Designing a Minibinder for DinB

How does a small helical protein grip a surface that mixes acidic side chains, polar loops and a few greasy patches? It must make up for the water it displaces from polar groups while fitting closely against the nonpolar ones. The target is the damage-inducible protein DinB from Bacillales. Every structure and every conclusion about binding here comes from computation, not measurement.

Target sequence: MRDLFTYNWQVRDEWFNWCAEQPLEELTRQRDGGVGSILQTLLHIIDVEVSWIRAVMGKPDVPINSSEYYTLKEIRTLSQQLRPEIISYFDDDFFMEEKKKVYASWLDESFDKKDVIAHAIVHEVHHIGQLSVWARQLNQLPVSANYIGRNL

Starting binder: SILEELRREFDEKLAEIEARAADGELTEGHRRVLREVAAEAERLFAAALEEYRAGRIVAGIKGLLKAISYVENYLLRLQ

This is the structural model for those sequences.
Amino acid sequence: MRDLFTYNWQVRDEWFNWCAEQPLEELTRQRDGGVGSILQTLLHIIDVEVSWIRAVMGKPDVPINSSEYYTLKEIRTLSQQLRPEIISYFDDDFFMEEKKKVYASWLDESFDKKDVIAHAIVHEVHHIGQLSVWARQLNQLPVSANYIGRNL
Amino acid sequence: SILEELRREFDEKLAEIEARAADGELTEGHRRVLREVAAEAERLFAAALEEYRAGRIVAGIKGLLKAISYVENYLLRLQ
């Protein structure tokens, strides 16, 4: 589990670097096939990670409004704020076979902790795939999605 | 007009909430949250309309946009 979050953060940080080379207009342009713009998609990824992992930790929901404009710098800062806390929860005993329910207030529903953690991981991979399509539509190489060969 | 455009956009977002609430696979708890989101959005929109009609045009427009954003952000979290 820890390595999957580390993989996602490496890929996300590489997308932040990729974004730093793009005109702002292209980062904010509304696009088909995803959740708005490149910046909105990155902010949505962070909002979903924060919301679900805070629920695992038993903390109050703190929604990030991905419909509002955030600068690339602000998005990078938000992305890094939760990572030390998530890392601290990657004790193998903490993640082992506990079928505790995790309450999601925005759905008024509880889910198995294993499924919530898996959801946070795979949800990002799905939306990163949308960025890859948009990069190719801009005639640019996308960030590599390879898990194999990364220093995790 | 700007007001007509904002009304149309708001109604479209509420219709999306209603369509999701009709999903037979949702829990009753989730449907209740969807109804609460719609009700809060309607309250926000109505309050912003009152500001607009009272002559506080900028505050009114900002409030109408906030009501739309409230619904839009909730819908995005479901994706």

The binder meets the target mainly through its second and third helices and its tail. All swaps are in the binder, and each variant is compared with the working design, the best so far.

1. Helix 3's Arg77 forms salt bridges with target Asp47 and Asp61, hydrogen-bonds to Ser51 and rests on Pro63; binder Leu78 grazes target Leu107. Does R77K with L78Y improve on the working design? Prediction: No, a step backward. No reliable complex emerges. Lysine keeps the charge but may not span two carboxylates as arginine can.

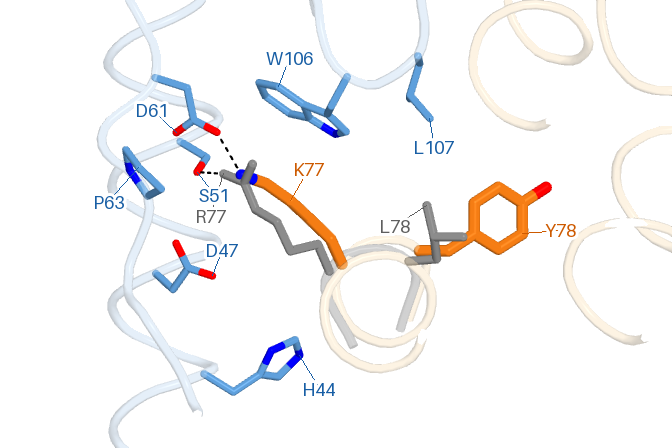
R77K and L78Y near target Asp47, Asp61 and Leu107, with old side chains gray, new ones orange and target residues blue. Only one of the repeated predictions is pictured each time, with dashes for its possible hydrogen bonds; a bond that most other predictions lack is treated as absent in the text.

2. In helix 3, Glu72 brushes target Ser67, while Tyr74 lies against target Trp106 and hydrogen-bonds to its backbone. Is binding diminished by E72I with Y74E? Prediction: Yes, diminished. The binder's placement becomes uncertain, perhaps because glutamate is a poor substitute for a ring beside tryptophan.

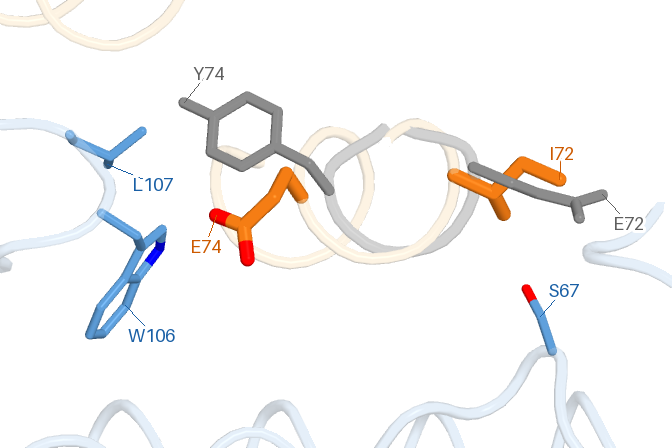
Y74E and E72I, overlaid on the earlier pose, near target Ser67 and Trp106.

3. Binder Asn73 touches target Asn65 and hydrogen-bonds to the Ser66 backbone. Would N73M, with R77Y and L78V at the acid-facing arginine and its neighbor, loosen the hold? Prediction: Yes, it loosens. No arrangement is convincing. Tyrosine cannot form salt bridges, which may contribute.

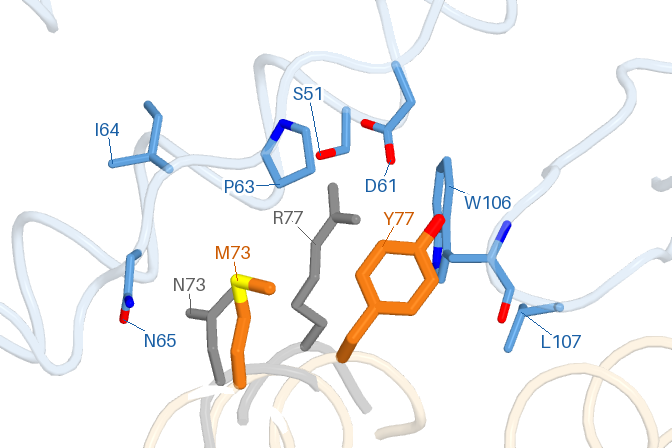
R77Y and N73M, overlaid on the earlier pose, near target Asp61, Pro63 and Asn65.

4. Helix 2's His30 meets target Leu107 through packing and a backbone hydrogen bond. Is H30D, with R77H at the salt-bridging position, an improvement? Prediction: No, a setback. Docking is unreliable. Histidine is shorter than arginine and mostly neutral, so it probably suits the target's aspartates poorly.

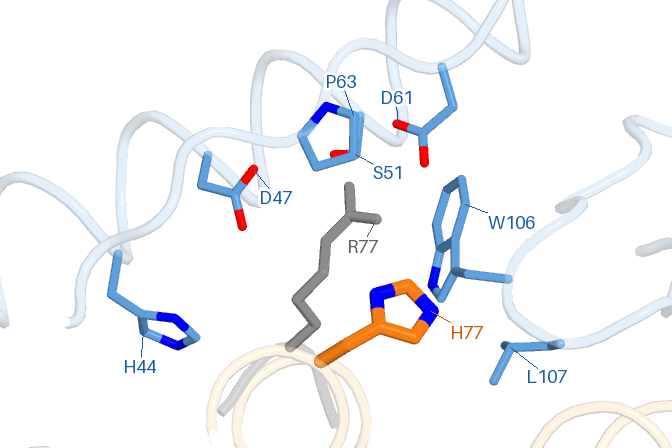
R77H, overlaid on the earlier pose, near target Asp47 and Asp61.

5. Neither Gly24, in a binder loop, nor Leu65, in helix 3, steadily touches the target. Do G24P and L65A diminish binding? Prediction: No, it is greatly enhanced, and this becomes the working design. Ala65 grazes target Ser67. Binder Val33 gains target Trp106 and the Lys66 backbone bonds to target Asn65, while binder Ser69 and Arg77 each lose a hydrogen bond. Proline may stiffen the loop, or alanine may allow closer seating; the contacts do not settle it.

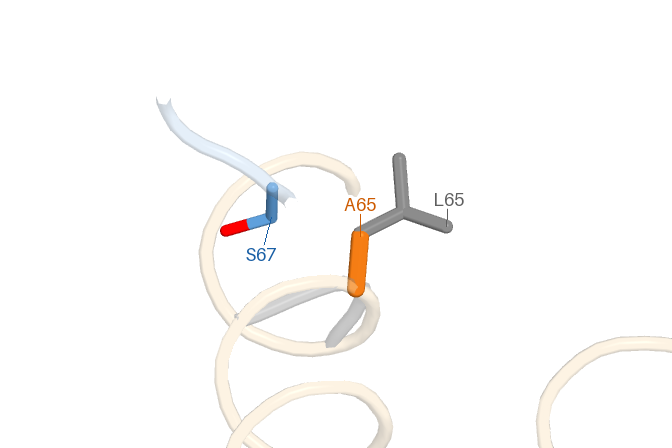
L65A beside target Ser67, with the old binder overlaid on the new pose.

6. Binder His30 rests on target Leu107, and binder Ser69 on target Ser67. Would you expect H30G with S69T to loosen the grip? Prediction: Yes, severely. No dependable pose remains. Glycine gives up the side-chain packing, and threonine's branch may crowd the target loop.

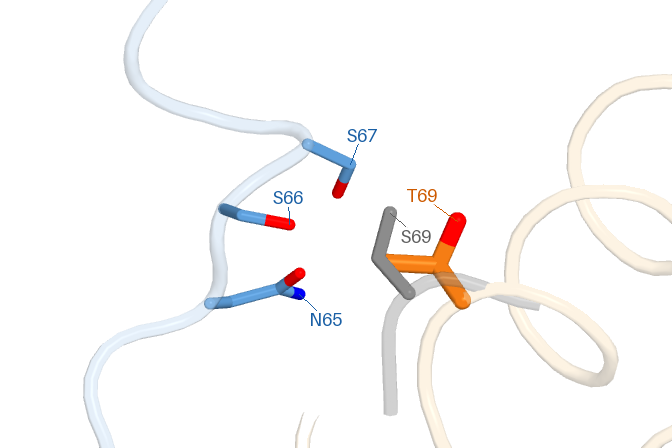
S69T near target Asn65, Ser66 and Ser67.

7. Helix 2's Arg32 pairs with target Asp108, the binder's Lys66 backbone bonds to target Asn65, and binder Tyr74 engages target Trp106. Do R32Y, K66N and Y74F improve matters? Prediction: No, a large step backward. The complex is poorly defined. A charge and a bonding hydroxyl vanish together, so the cause is unclear.

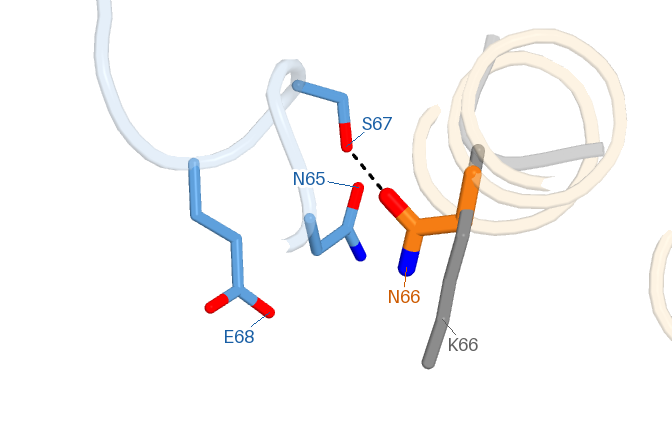
K66N near target Asn65, Ser67 and Glu68.

8. Helix 2's Gly29 skims target Asp108, while binder Tyr70 grazes target Asn65 and binder Lys66 bonds to it. Is binding diminished by G29R, K66R and Y70F? Prediction: Yes, sharply. No trustworthy placement appears. Arginine near aspartate looks attractive, but there may be little room where glycine sat.

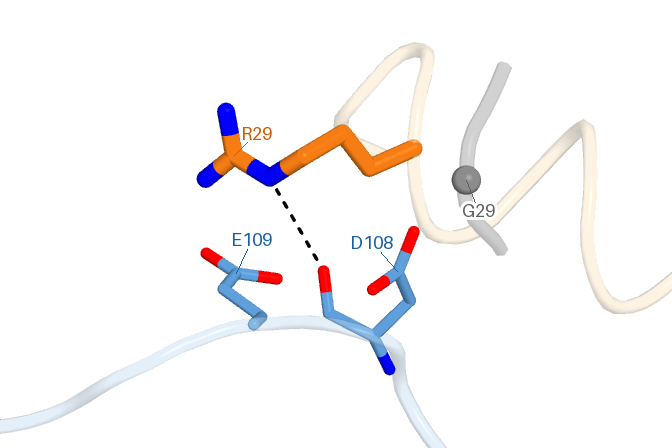
G29R near target Asp108 and Glu109.

9. Binder Val33 sits against target Trp106; binder Ala65 and Leu78 lightly touch target Ser67 and Leu107, respectively. Would V33T, A65E and L78K loosen the hold? Prediction: Yes, greatly. The model finds no settled complex. All three swaps add polarity, plausibly making these positions costlier to bury.

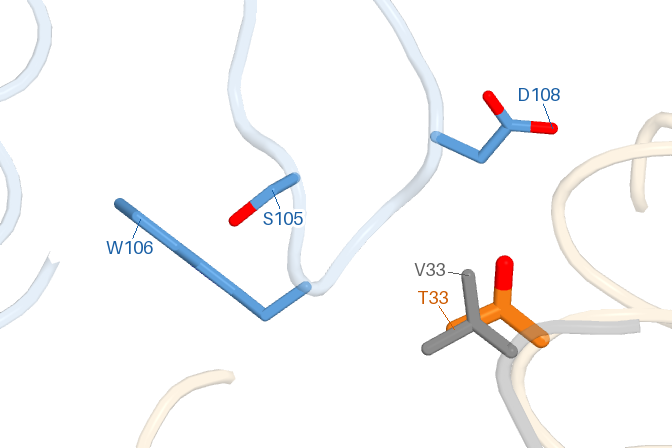
V33T near target Ser105, Trp106 and Asp108.

10. The binder's Lys66 backbone bonds to target Asn65, and its Asn73 hydrogen-bonds to target Ser66. Is K66E with N73R an improvement? Prediction: No, a major setback. Glu66 makes no lasting contact and Arg73 lies on target Pro63. Binder Ser69 regains its bond to target Asn65, but Tyr74 loses its bond to target Trp106. Arginine's charge may go unrewarded here.

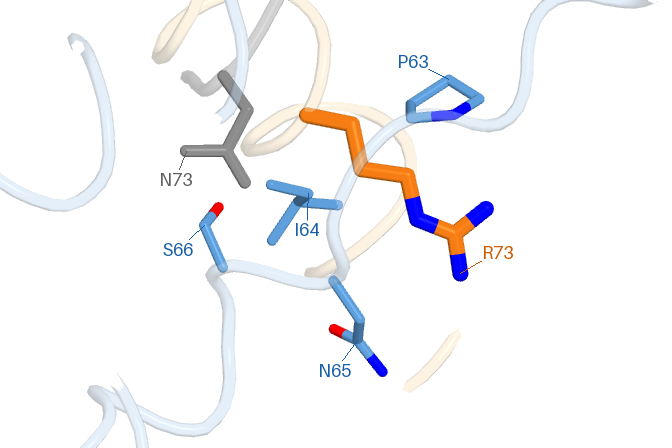
N73R near target Pro63, Asn65 and Ser66.

11. Helix 1's Glu9 has no steady target contact; binder Lys66 and Asn73 still bond to target Asn65 and Ser66. Do E9T, K66Y and N73V diminish binding? Prediction: No, it is much enhanced, and all three carry forward. Thr9 stays clear, while Tyr66 keeps the backbone bond and adds packing on target Asn65. Binder Val73, Tyr74 and Arg77 gather on target Pro63, and binder Gln79 meets target Val35. This packing seems to outweigh the hydrogen bonds lost at positions 73 and 74.

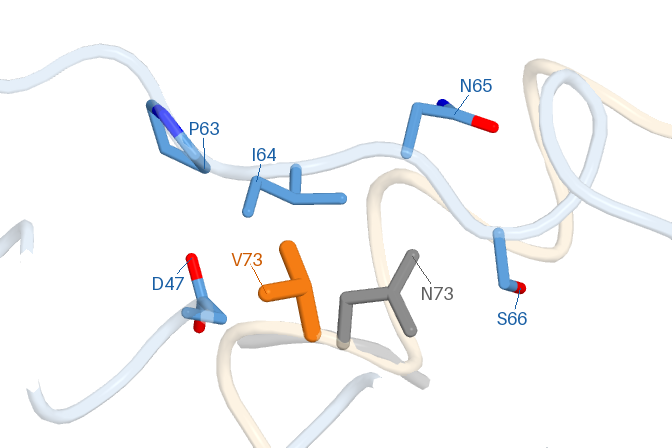
N73V near target Pro63, Asn65 and Ser66.

12. Binder Glu72 grazes target Ser66, and Arg77 bridges the target's two aspartates. The binder's terminal Gln79 touches target Val35 and bonds through its backbone to target His123 and His127. Would E72K, R77I and Q79E weaken the grip? Prediction: Yes, drastically. No credible pose survives. Losing arginine while adding an acid near the aspartates is a likely cause.

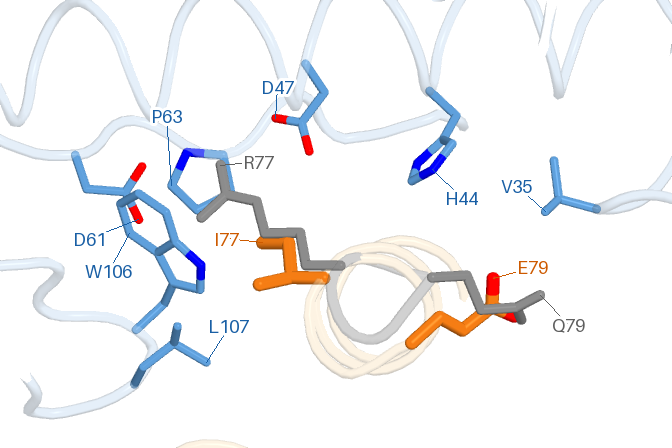
R77I and Q79E, overlaid on the earlier pose, near target Val35, Asp47 and Asp61.

13. Binder Ala65 brushes target Ser67 and Tyr70, binder Tyr66 covers target Asn65, and Gln79 anchors the tail. Are A65G, Y66R and Q79P an advance? Prediction: No, a long step backward. Placement is uncertain. Ring packing is forfeited, and proline may distort the tail's bonding backbone.

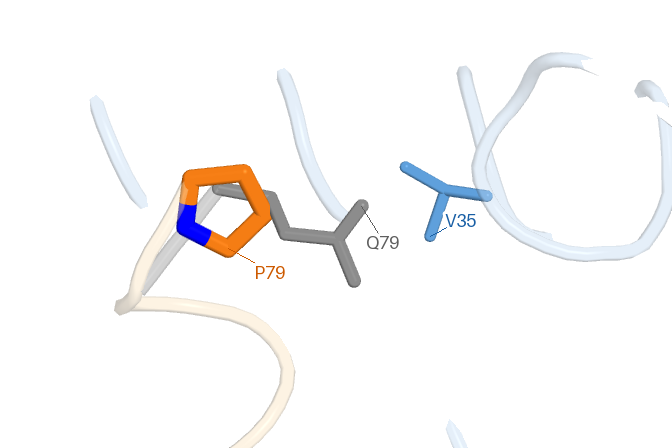
Q79P beside target Val35.

14. Binder Tyr66 rests on target Asn65, and binder Tyr74 on target Pro63 and Trp106. Is binding diminished by Y66W with Y74W? Prediction: Yes, greatly. Yet both tryptophans keep those contacts, Trp66 adds target Glu68, and binder Ser69 settles against target Ser67. The contacts do not explain the decline, though larger rings might fit awkwardly.

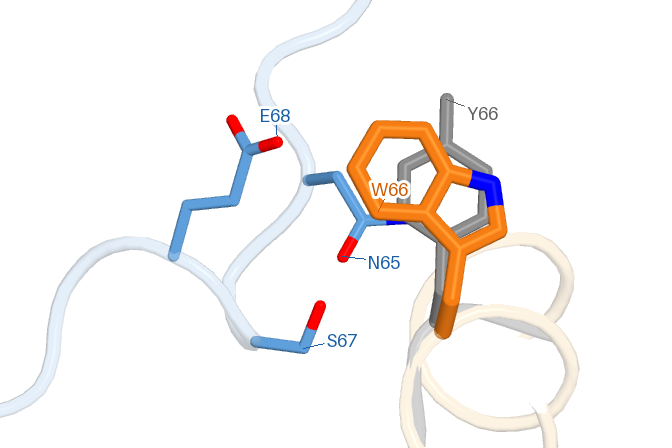
Y66W near target Asn65, Ser67 and Glu68.

15. Binder Arg32 pairs with target Asp108, and binder Ser69 hydrogen-bonds to target Ser66 and the Ser67 backbone. Would you expect R32M with S69A to loosen the hold? Prediction: Yes, it loosens. Met32 has no steady partner, and Ala69 only leans on target Ser67. The missing salt bridge is a plausible cause.

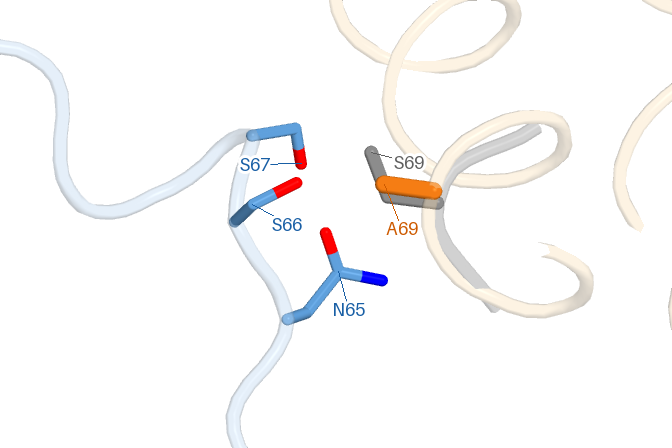
S69A near target Asn65, Ser66 and Ser67.

16. Helix 2's Glu50 makes no steady target contact, while binder Ser69 holds its two hydrogen bonds. Does E50A with S69G improve on the working design? Prediction: Yes, an improvement, and both are kept. Ala50 stays clear, Gly69 skims target Asn65 and Ser66, and binder Glu72 now bonds to target Ser66. Glycine may let the loop nestle closer, or alanine may steady helix 2.

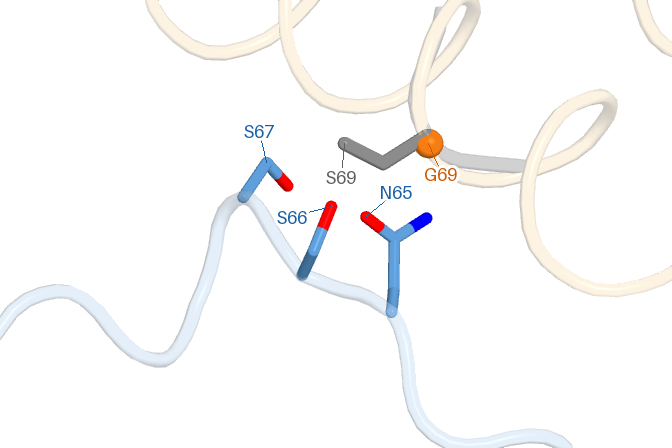
S69G near target Asn65, Ser66 and Ser67.

17. Binder Val73 rests on target Pro63; binder Leu76 and Gln79 touch target Val35, with Gln79's backbone bonding to target His127. Do V73R, L76T and Q79H diminish binding? Prediction: Yes, markedly. Arg73 bridges target Asp47 and Asp61 and bonds to Ser51 and the Val62 backbone. Thr76 keeps target Val35, and His79's backbone bonds to target His44 and His123. Binder Arg77 gains target Ser51 but loses Asp47, and positions 73, 74 and 77 all leave target Pro63. The arginines appear to compete, at the expense of packing.

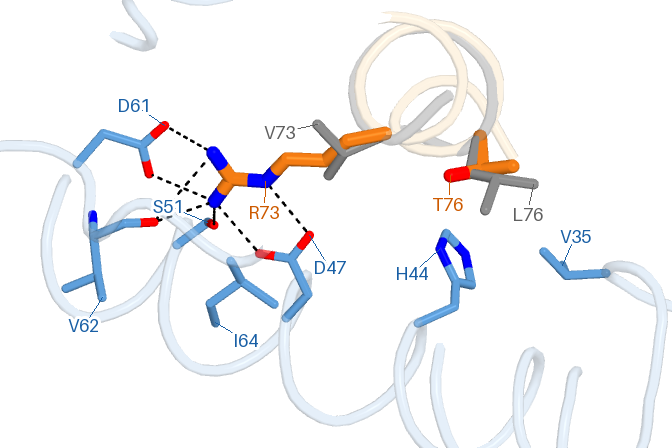
V73R and L76T near target Val35, Asp47 and Asp61.

The best design is variant 16, carrying E9T, G24P, E50A, L65A, K66Y, S69G and N73V. Its modelled interface is confident, and it is predicted to bind far better than the start.

Final binder: SILEELRRTFDEKLAEIEARAADPELTEGHRRVLREVAAEAERLFAAALAEYRAGRIVAGIKGLAYAIGYVEVYLLRLQ

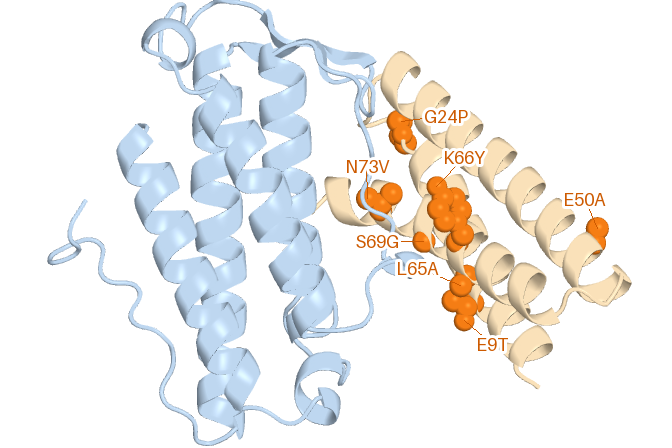
The final complex, with target pale blue, binder pale orange and changed side chains as orange spheres.

What does this target want? Since swaps came in groups, each preference is an inference. The predictions favor a single arginine, at binder position 77, facing target Asp47 and Asp61, and another at 32 for target Asp108. They favor close packing around those charges: binder Val73 and Tyr74 on target Pro63, Tyr74 and Val33 on target Trp106, His30 on target Leu107, and Leu76 and Gln79 on target Val35, with the tail's backbone reaching target His127. Along the target's Asn65 to Ser67 stretch, they favor binder Tyr66, a hydrogen-bonding Glu72, and small residues at 65 and 69.

The predictions disfavor replacing Arg77, adding arginine at 73, enlarging both tyrosines to tryptophan, and making the nonpolar contacts polar. Extra contacts alone do not guarantee stronger predicted binding.